# Mutating a minibinder against a putative 3-methyladenine DNA glycosylase

The target is a putative bacterial 3-methyladenine DNA glycosylase.

Target sequence: MTAGNPLEREFYARDALDVAPQLLHKVLAVGDCAGRIVEVEAYRADDPASHSFRGRTPRNAAMFGPAGVLYVYFTYGMHHCANVVTGAAGDGQAVLLRAVVPLAGVELMRERRGRRDDRSLADGPGKLCQAFGLDRTDDGTDLCAHPTTMILDDRTPPPPDPVTTPRIGIRHATDRPWRWLAD

Starting binder sequence: QMTESQKLDAQIFPLEKELLVLQRQLARAKREGASGKVIKAIKKAIKKVMKQLMILFKQREEAYDADLKAAQQ

Co-folded model of the target and the binder:
Amino acid sequence: MTAGNPLEREFYARDALDVAPQLLHKVLAVGDCAGRIVEVEAYRADDPASHSFRGRTPRNAAMFGPAGVLYVYFTYGMHHCANVVTGAAGDGQAVLLRAVVPLAGVELMRERRGRRDDRSLADGPGKLCQAFGLDRTDDGTDLCAHPTTMILDDRTPPPPDPVTTPRIGIRHATDRPWRWLAD
Amino acid sequence: QMTESQKLDAQIFPLEKELLVLQRQLARAKREGASGKVIKAIKKAIKKVMKQLMILFKQREEAYDADLKAAQQ
């Protein structure tokens, strides 16, 4: 088991803009795979870039669930994106996990990615999902209750002044600085 | 009442589930040494679903852009 304490629901049950930068340096664990989170984006209900702004559908229902559940969806770019739901149930807020630095299960990640260069295993949202084996069947997973899928605090603090930029790959609300990176 | 983009999103969902079923069938067929004819048929079904998904994704984004523009007036 990867070292660290699971983040509790209270951590996630806050505004996505507060949760997102504090997820930097936390550890994503999925089965035998683990990675340090180094890039995230926030999405809120009052945000036209968010799936929640578009309105609730059966496909995006997890995004309106309790804080700490995963919302995993498939994109036309033919990859999955994994998000952590924040706020209160029904708020429709989430943090997109965009990149991790692999820490454990690296051989399995290489097999899934078909790559030998460890630096590129999980440095994008689709790459991250492929490396960790996350797909639509993980949609709705409760990070606060699942035995092997969780985010851990190993006492590595988030960066005090993370690089903050506009989000990438969106067509609306393109000027909001809701993307955070660890150095 | 659902918007047009929401209706399209609801159509996408079952096709994504079908895609996963087909991908699992392909993996099982390969693992069990199925004939090339069987593997080719599963791959053809996957391509058909992927084409449908790409069309629906594009239509959903166009519908959303139109809905958003209308709401801003």
């Amino acid at each position: 088991m990867t070292a660290g304490n699971p983040l509790e629901r209270e951590f996630y049950a806050r505004d996505a803009l507060d949760v997102a930068p504090q997820l930097l340096h936390k550890v994503l664990a999925v089965g035998d795979c683990a990675g340090r989170i180094v890039e995230v984006e926030a999405y809120r209900a009052d945000d036209p870039a968010s799936h929640s702004f578009r309105g609730r559908t059966p496909r995006n229902a997890a995004m309106f669930g309790p804080a700490g559940v995963l919302y995993v969806y498939f994109t036309y770019g033919m990859h999955h994106c994994a998000n952590v739901v924040t706020g209160a149930a029904g708020d429709g807020q989430a943090v997109l996990l965009r990149a991790v630095v692999p820490l454990a299960g690296v051989e399995l990640m290489r097999e899934r990615r078909g790559r030998r260069d460890d630096r590129s295993l999980a440095d994008g949202p689709g790459k991250l999902c492929q490396a960790f084996g996350l797909d639509r069947t993980d949609d709705g997973t409760d990070l606060c209750a699942h035995p092997t899928t969780m985010i851990l605090d190993d006492r590595t603090p988030p960066p005090p002044d993370p690089v903050t930029t506009p989000r990438i790959g969106i067509r609306h609300a393109t000027d909001r600085p809701w993307r955070w990176l660890a150095d | 009442q659902m918007t047009e983009s929401q209706k399209l999103d609801a159509q996408i969902f079952p096709l994504e589930k079908e895609l996963l079923v087909l991908q699992r069938q392909l993996a099982r067929a390969k693992r069990e040494g199925a004939s090339g004819k069987v593997i080719k048929a599963i791959k053809k079904a996957i391509k058909k679903v992927m084409k449908q998904l790409m069309i629906l994704f594009k239509q959903r984004e166009e519908a959303y852009d139109a809905d958003l523009k209308a709401a801003q007036q």

All structures here are computed, so every effect on binding is a prediction rather than a measurement.

## L68Q

Q: What does L68Q, in the binder's second helix, do to the starting design?

A: Predicted binding is weaker. Neither version can be placed reliably on the target, so contacts cannot explain the difference. The starting design remains the incumbent, the best so far.

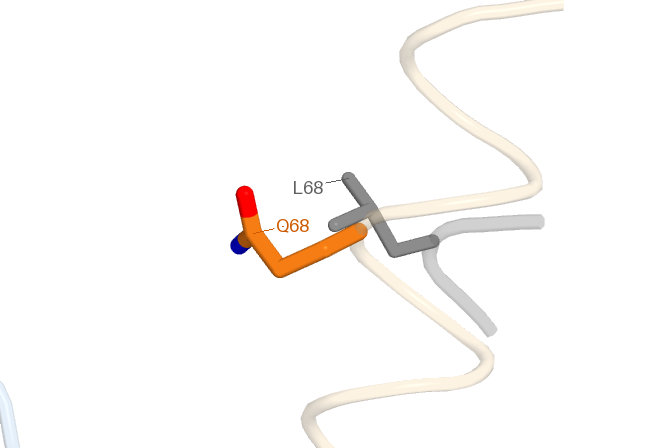
L68Q, with the old binder laid onto the new pose and no target residue close enough to draw; close-ups show old side chains in gray, new ones in orange and target residues in blue. Throughout, dashed lines are the polar contacts of just the one model drawn; some don't hold up in repeat predictions, and the text doesn't count them.

## I12D+F13L

Q: How does I12D+F13L, in the first helix, compare?

A: The pair is predicted to be advantageous and becomes the incumbent. A definite binding pose emerges, with binder L13 against the target's P58 and R59, and binder D12 just grazing R59. Leucine may fit this loop better than the bulkier phenylalanine, but this candidate cannot separate the mutations.

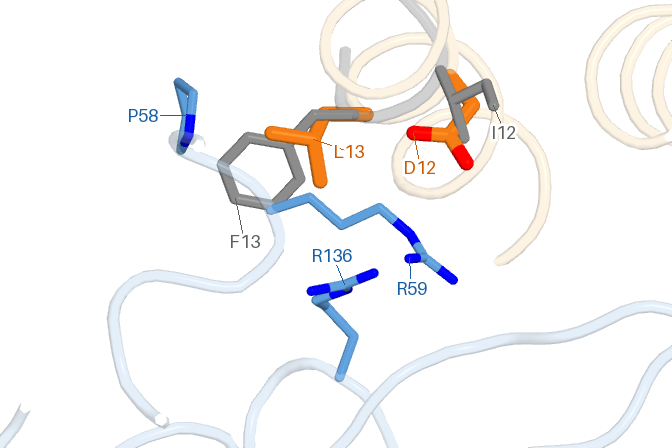
I12D+F13L beside target P58, R59 and R136.

## E61M

Q: What happens with E61M, in the second helix?

A: Predicted binding is much weaker. Binder E61 forms salt bridges with the target's R54 and R171, whereas the candidate has no dependable pose. Methionine is uncharged and largely nonpolar, so it probably makes a poor partner for these arginines.

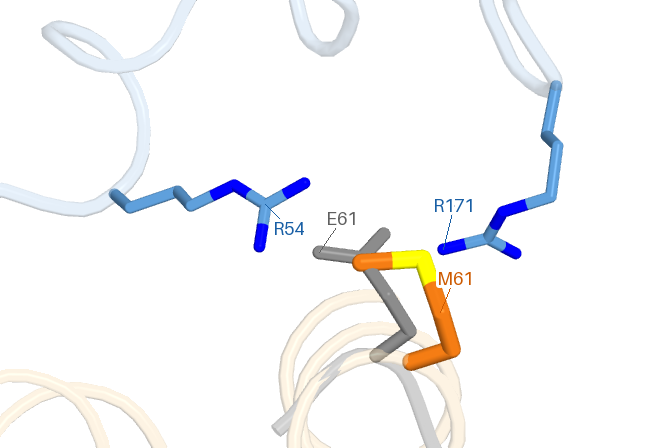
E61M laid onto the incumbent's pose, with target R54 and R171.

## D65H

Q: One helical turn along, what is the effect of D65H?

A: It is predicted to be damaging. Binder D65 makes a salt bridge to target R171 and a hydrogen bond to target H172, while histidine only rests against them. The binder's E61 also loses its bridge to R171, suggesting that packing alone does not repay the lost charge pairing.

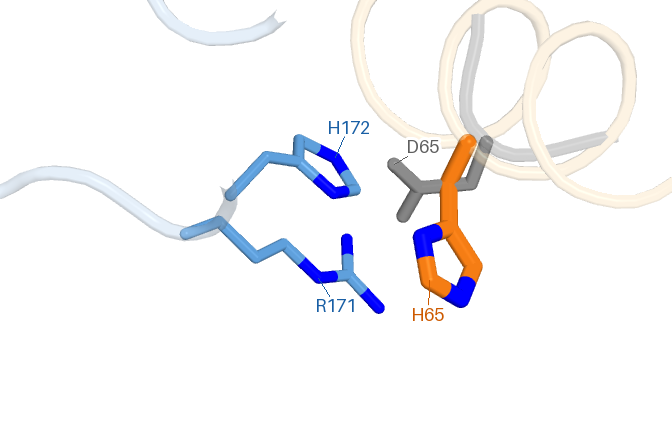
D65H beside target R171 and H172.

## L20Q+Y64A

Q: How does L20Q+Y64A, with a mutation in each helix, fare?

A: Modelled binding is far weaker. In the incumbent, L20 lies against target D135, while Y64 hydrogen-bonds to the backbone of target P48 and nestles among target F53, R54 and H172. The candidate's placement is uncertain. Alanine lacks tyrosine's ring and hydroxyl, though either mutation could contribute.

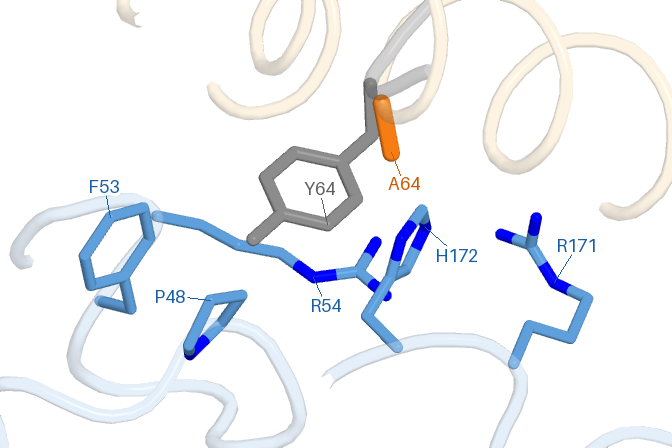
Y64A laid onto the incumbent's pose, with target P48, F53, R54, R171 and H172.

## R24K+Y64A

Q: What about R24K in the first helix together with Y64A?

A: Predicted binding is weaker, again without a reliable pose. Binder R24 only brushes target D135 and T137, and lysine keeps its charge. The missing tyrosine is the likelier cause, although Y64A is never tested alone.

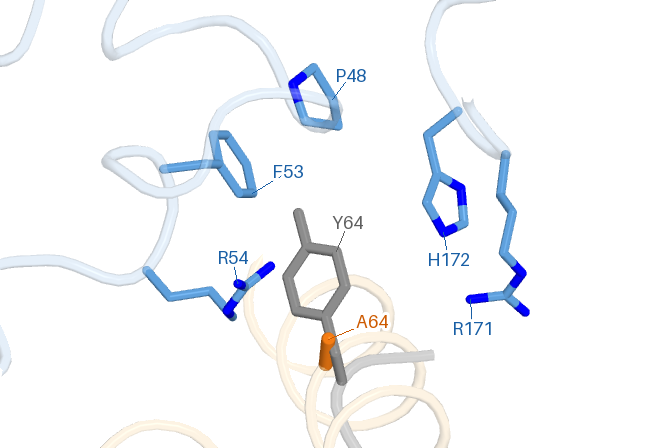
Y64A among target P48, F53, R54, R171 and H172.

## K69A

Q: What does K69A do near the end of the second helix?

A: It is predicted to be tolerated, with binding about the same. Neither lysine nor alanine keeps a lasting contact with the target, which probably explains the indifference. The incumbent retains K69.

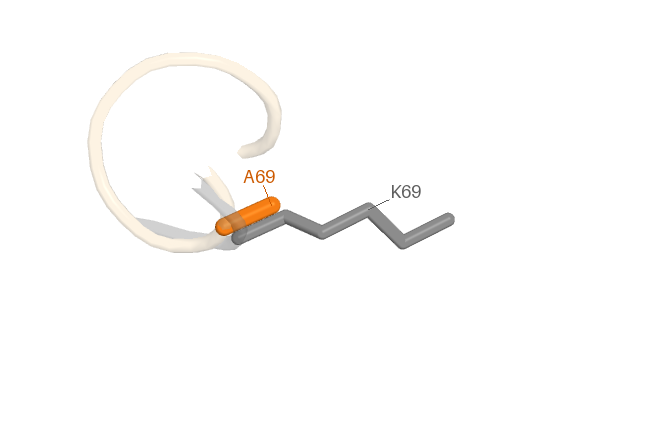
K69A, with no target residue near enough to draw.

## D9A+L68K

Q: What follows from D9A in the first helix plus L68K in the second?

A: The pair is predicted to be severely damaging, and no clear pose remains. Binder D9 hydrogen-bonds to target T57 and forms a salt bridge with target R59, while binder L68 leans on target F53 and H172. Alanine cannot make those polar bonds, and lysine would bring charge to an aromatic patch. Either could account for the loss.

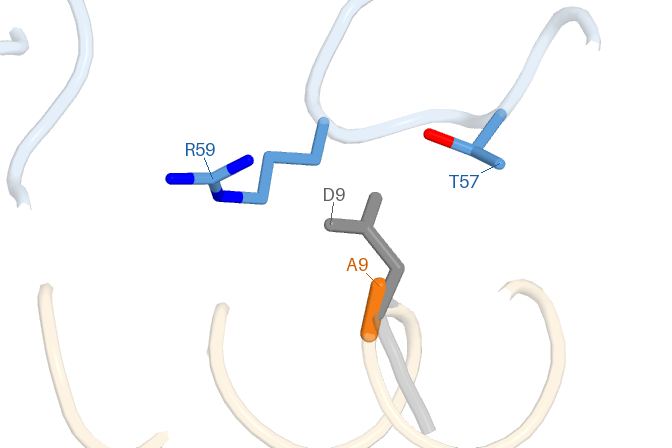
D9A laid onto the incumbent's pose, with target T57 and R59.

## D9Y

Q: How does D9Y fare as a single mutation?

A: Predicted binding is much weaker, and the binder's placement becomes unreliable. Tyrosine can hydrogen-bond, but it is bulky and neutral. The spot beside target T57 and R59 appears to suit a short, negatively charged side chain.

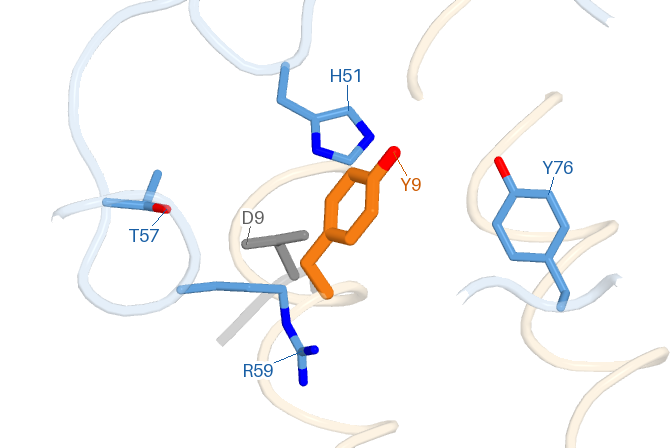
D9Y with target H51, T57, R59 and Y76.

## L13K

Q: What is the effect of L13K, in the first helix?

A: It is predicted to be highly damaging. Leucine's fit against target P58 and R59 gives way to an uncertain pose. A proline ring and the carbon stem of an arginine offer nonpolar surface, and lysine may both cover it poorly and be repelled by R59.

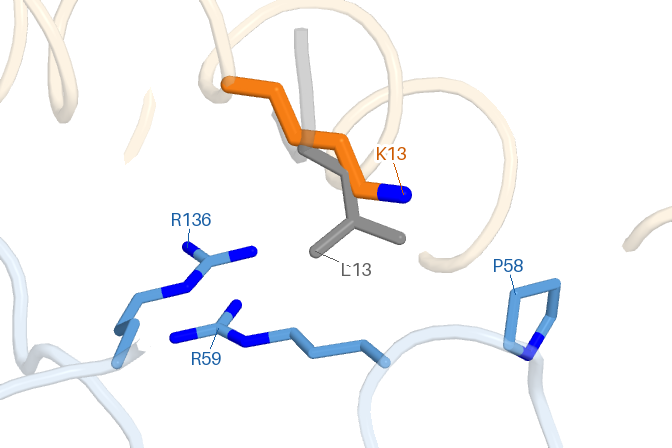
L13K beside target P58, R59 and R136.

## F57K

Q: Where does F57K, in the second helix, leave the design?

A: Computed binding is weaker. Binder F57 sits against target Y76, and with lysine there is no trustworthy pose. Replacing a broad aromatic face with a flexible, charged chain probably sacrifices useful packing.

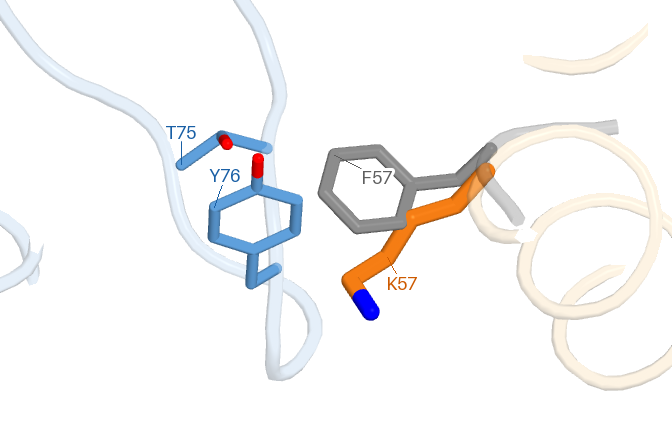
F57K next to target T75 and Y76.

## D12K

Q: What happens when D12K reverses a charge in the first helix?

A: Predicted binding is far weaker, with no settled pose. Binder D12 makes only glancing contact with target R59, so losing that contact hardly explains the size of the effect. Repulsion between the new lysine and R59 is more plausible.

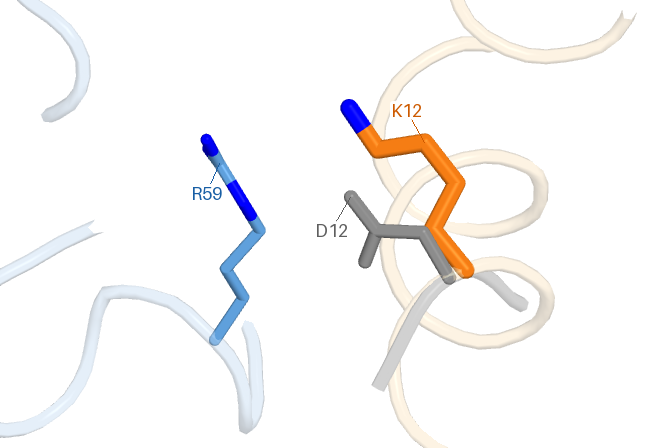
D12K laid onto the incumbent's pose, with target R59.

## L13K+D65S

Q: How does L13K behave alongside D65S?

A: The combination is predicted to be very damaging and leaves the pose unresolved. It removes the leucine beside target P58 and R59 and the aspartate that engages target R171 and H172. L13K alone already causes a large loss, so serine's share is unknown.

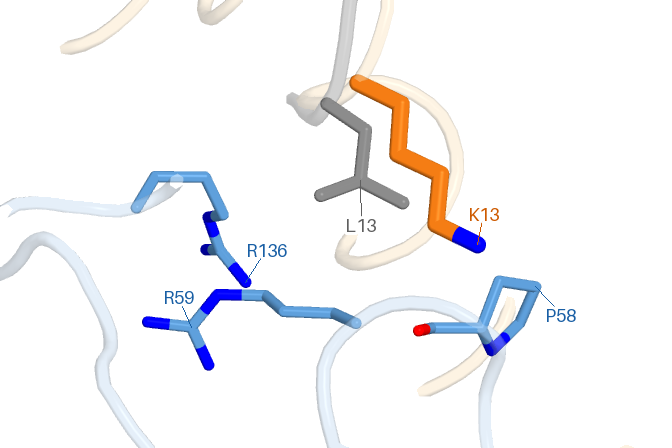
L13K laid onto the incumbent's pose, with target P58, R59 and R136.

## D9A+M54V

Q: What does D9A do when joined by M54V, in the second helix?

A: Modelled binding is much weaker, and the candidate cannot be positioned with confidence. Alanine removes the group that bonds to target T57 and R59, while valine may not reach target Y76 as methionine does. Neither mutation is isolated, but the result agrees with the other replacements of binder D9.

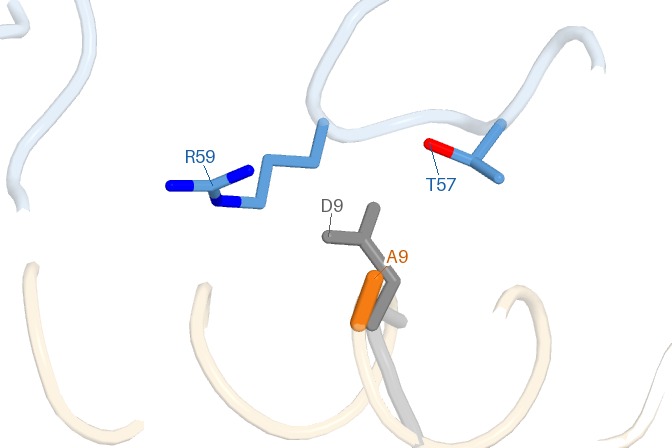
D9A laid onto the incumbent's pose, near target T57 and R59.

## Q6L+E61H

Q: What comes of Q6L in the first helix with E61H in the second?

A: The pair is predicted to be tolerated, with binding about level, so the incumbent stays. Binder L6 still touches target T57 but lacks glutamine's hydrogen bond to the backbone of target R54. Binder H61 trades glutamate's salt bridges for packing against target Y76 and R171.

Elsewhere, binder F57 gains contact with target F74, T75 and M78, while binder D9, L13 and Y64 lose packing against target T57, P58 and F53, respectively. Gains may offset losses. At least in this pairing, position 61 can do without a negative charge, perhaps because histidine offers a polar ring that methionine lacks.

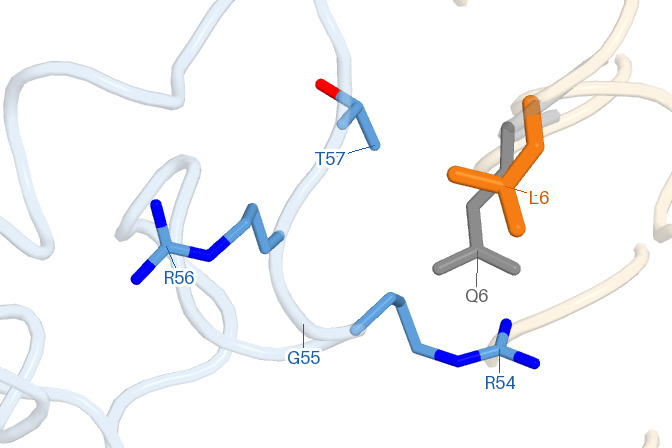
Q6L alongside target R54, G55, R56 and T57.

## I55K

Q: How does I55K, in the second helix, compare?

A: Predicted binding is stronger, and this candidate becomes the incumbent. Neither side chain holds a contact with the target, so direct contacts do not explain the gain. The effect may be indirect: binder Q6 moves its hydrogen bond from the backbone of target R54 to that of R56, and binder A10 and D12 settle against target P58 and R59, respectively.

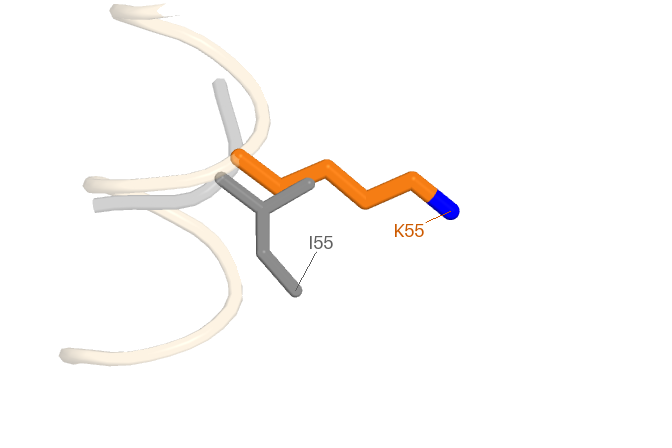
I55K, with no target residue within drawing range.

## D12I

Q: What happens when D12I returns this first-helix position to its starting residue?

A: Predicted binding is much stronger, making this the incumbent, with L13 and K55 retained. Isoleucine gives up the salt bridge that D12 now makes with target R59 but still lies against that arginine. Binder E16 gains a hydrogen bond to the backbone of target F74 and contact with target R136, and binder R24 gains a salt bridge to target D135.

A nonpolar neighbor for R59 may seat the helix better than either charge does. The result also suggests that F13L drives the earlier gain from I12D+F13L.

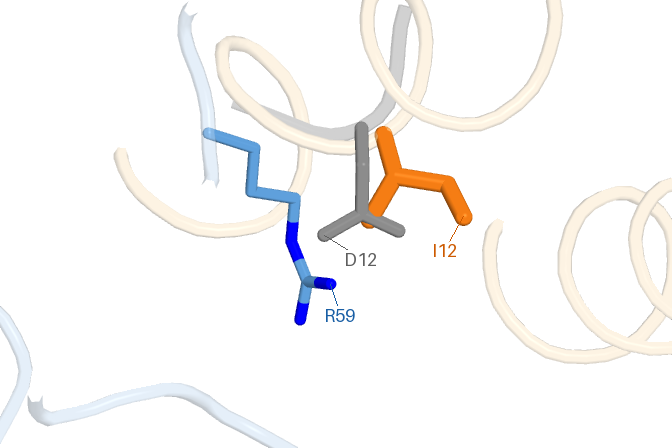
D12I beside target R59.

## Q6E

Q: What does Q6E do near the start of the first helix?

A: It is predicted to be strongly damaging, leaving no reliable pose. Binder Q6 touches target G55 and T57 and hydrogen-bonds to the backbone of target R56. Glutamate cannot donate a hydrogen bond, but neither can leucine, which is tolerated alongside E61H in an earlier incumbent. The likelier problem is a negative charge pressed against the loop's backbone.

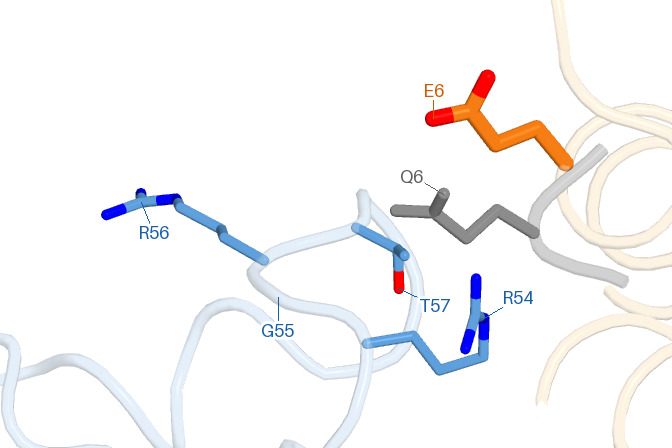
Q6E alongside target R54, G55, R56 and T57.

## The final design: F13L+I55K

The best design overall is the D12I candidate, whose predicted binding is much stronger than the starting design's and whose interface is modelled with confidence. With position 12 restored, it differs from the start only by F13L+I55K.

Final binder sequence: QMTESQKLDAQILPLEKELLVLQRQLARAKREGASGKVIKAIKKAIKKVMKQLMKLFKQREEAYDADLKAAQQ

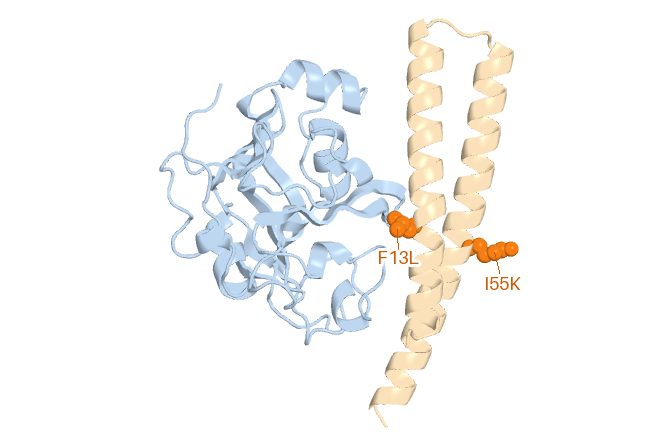
The final complex, with the target in pale blue, the binder in pale orange and the side chains changed by F13L+I55K as orange spheres.

## What this target wants from a binder

On the binder's first helix, the predictions favor a mix of polar and nonpolar partners for the target loop from G55 to R59. Neutral Q6 meets its backbone, short acidic D9 pairs with T57 and R59, and aliphatic I12 and L13 cover R59, with L13 also reaching P58. Binder E16 and R24 add salt bridges, though neither is tested alone.

On the second helix, they favor aromatic F57 against target F74, T75 and Y76, and acidic E61 and D65 facing target R171. Binder Y64 and L68 supply a ring and a nonpolar chain for target F53 and H172, although the evidence for these contacts' value comes from paired mutations. Away from the interface, lysine is preferred to isoleucine at binder position 55, and position 69 accepts alanine.

In the binder, the predictions disfavor lysine at 12, 13 or 57, glutamate at 6, methionine at 61, and the tested replacements of D9, Y64 and D65. Although the target site is rich in arginine, adding negative charge does not automatically strengthen predicted binding: target R59 is best served by an acid at binder position 9 and nonpolar side chains at 12 and 13.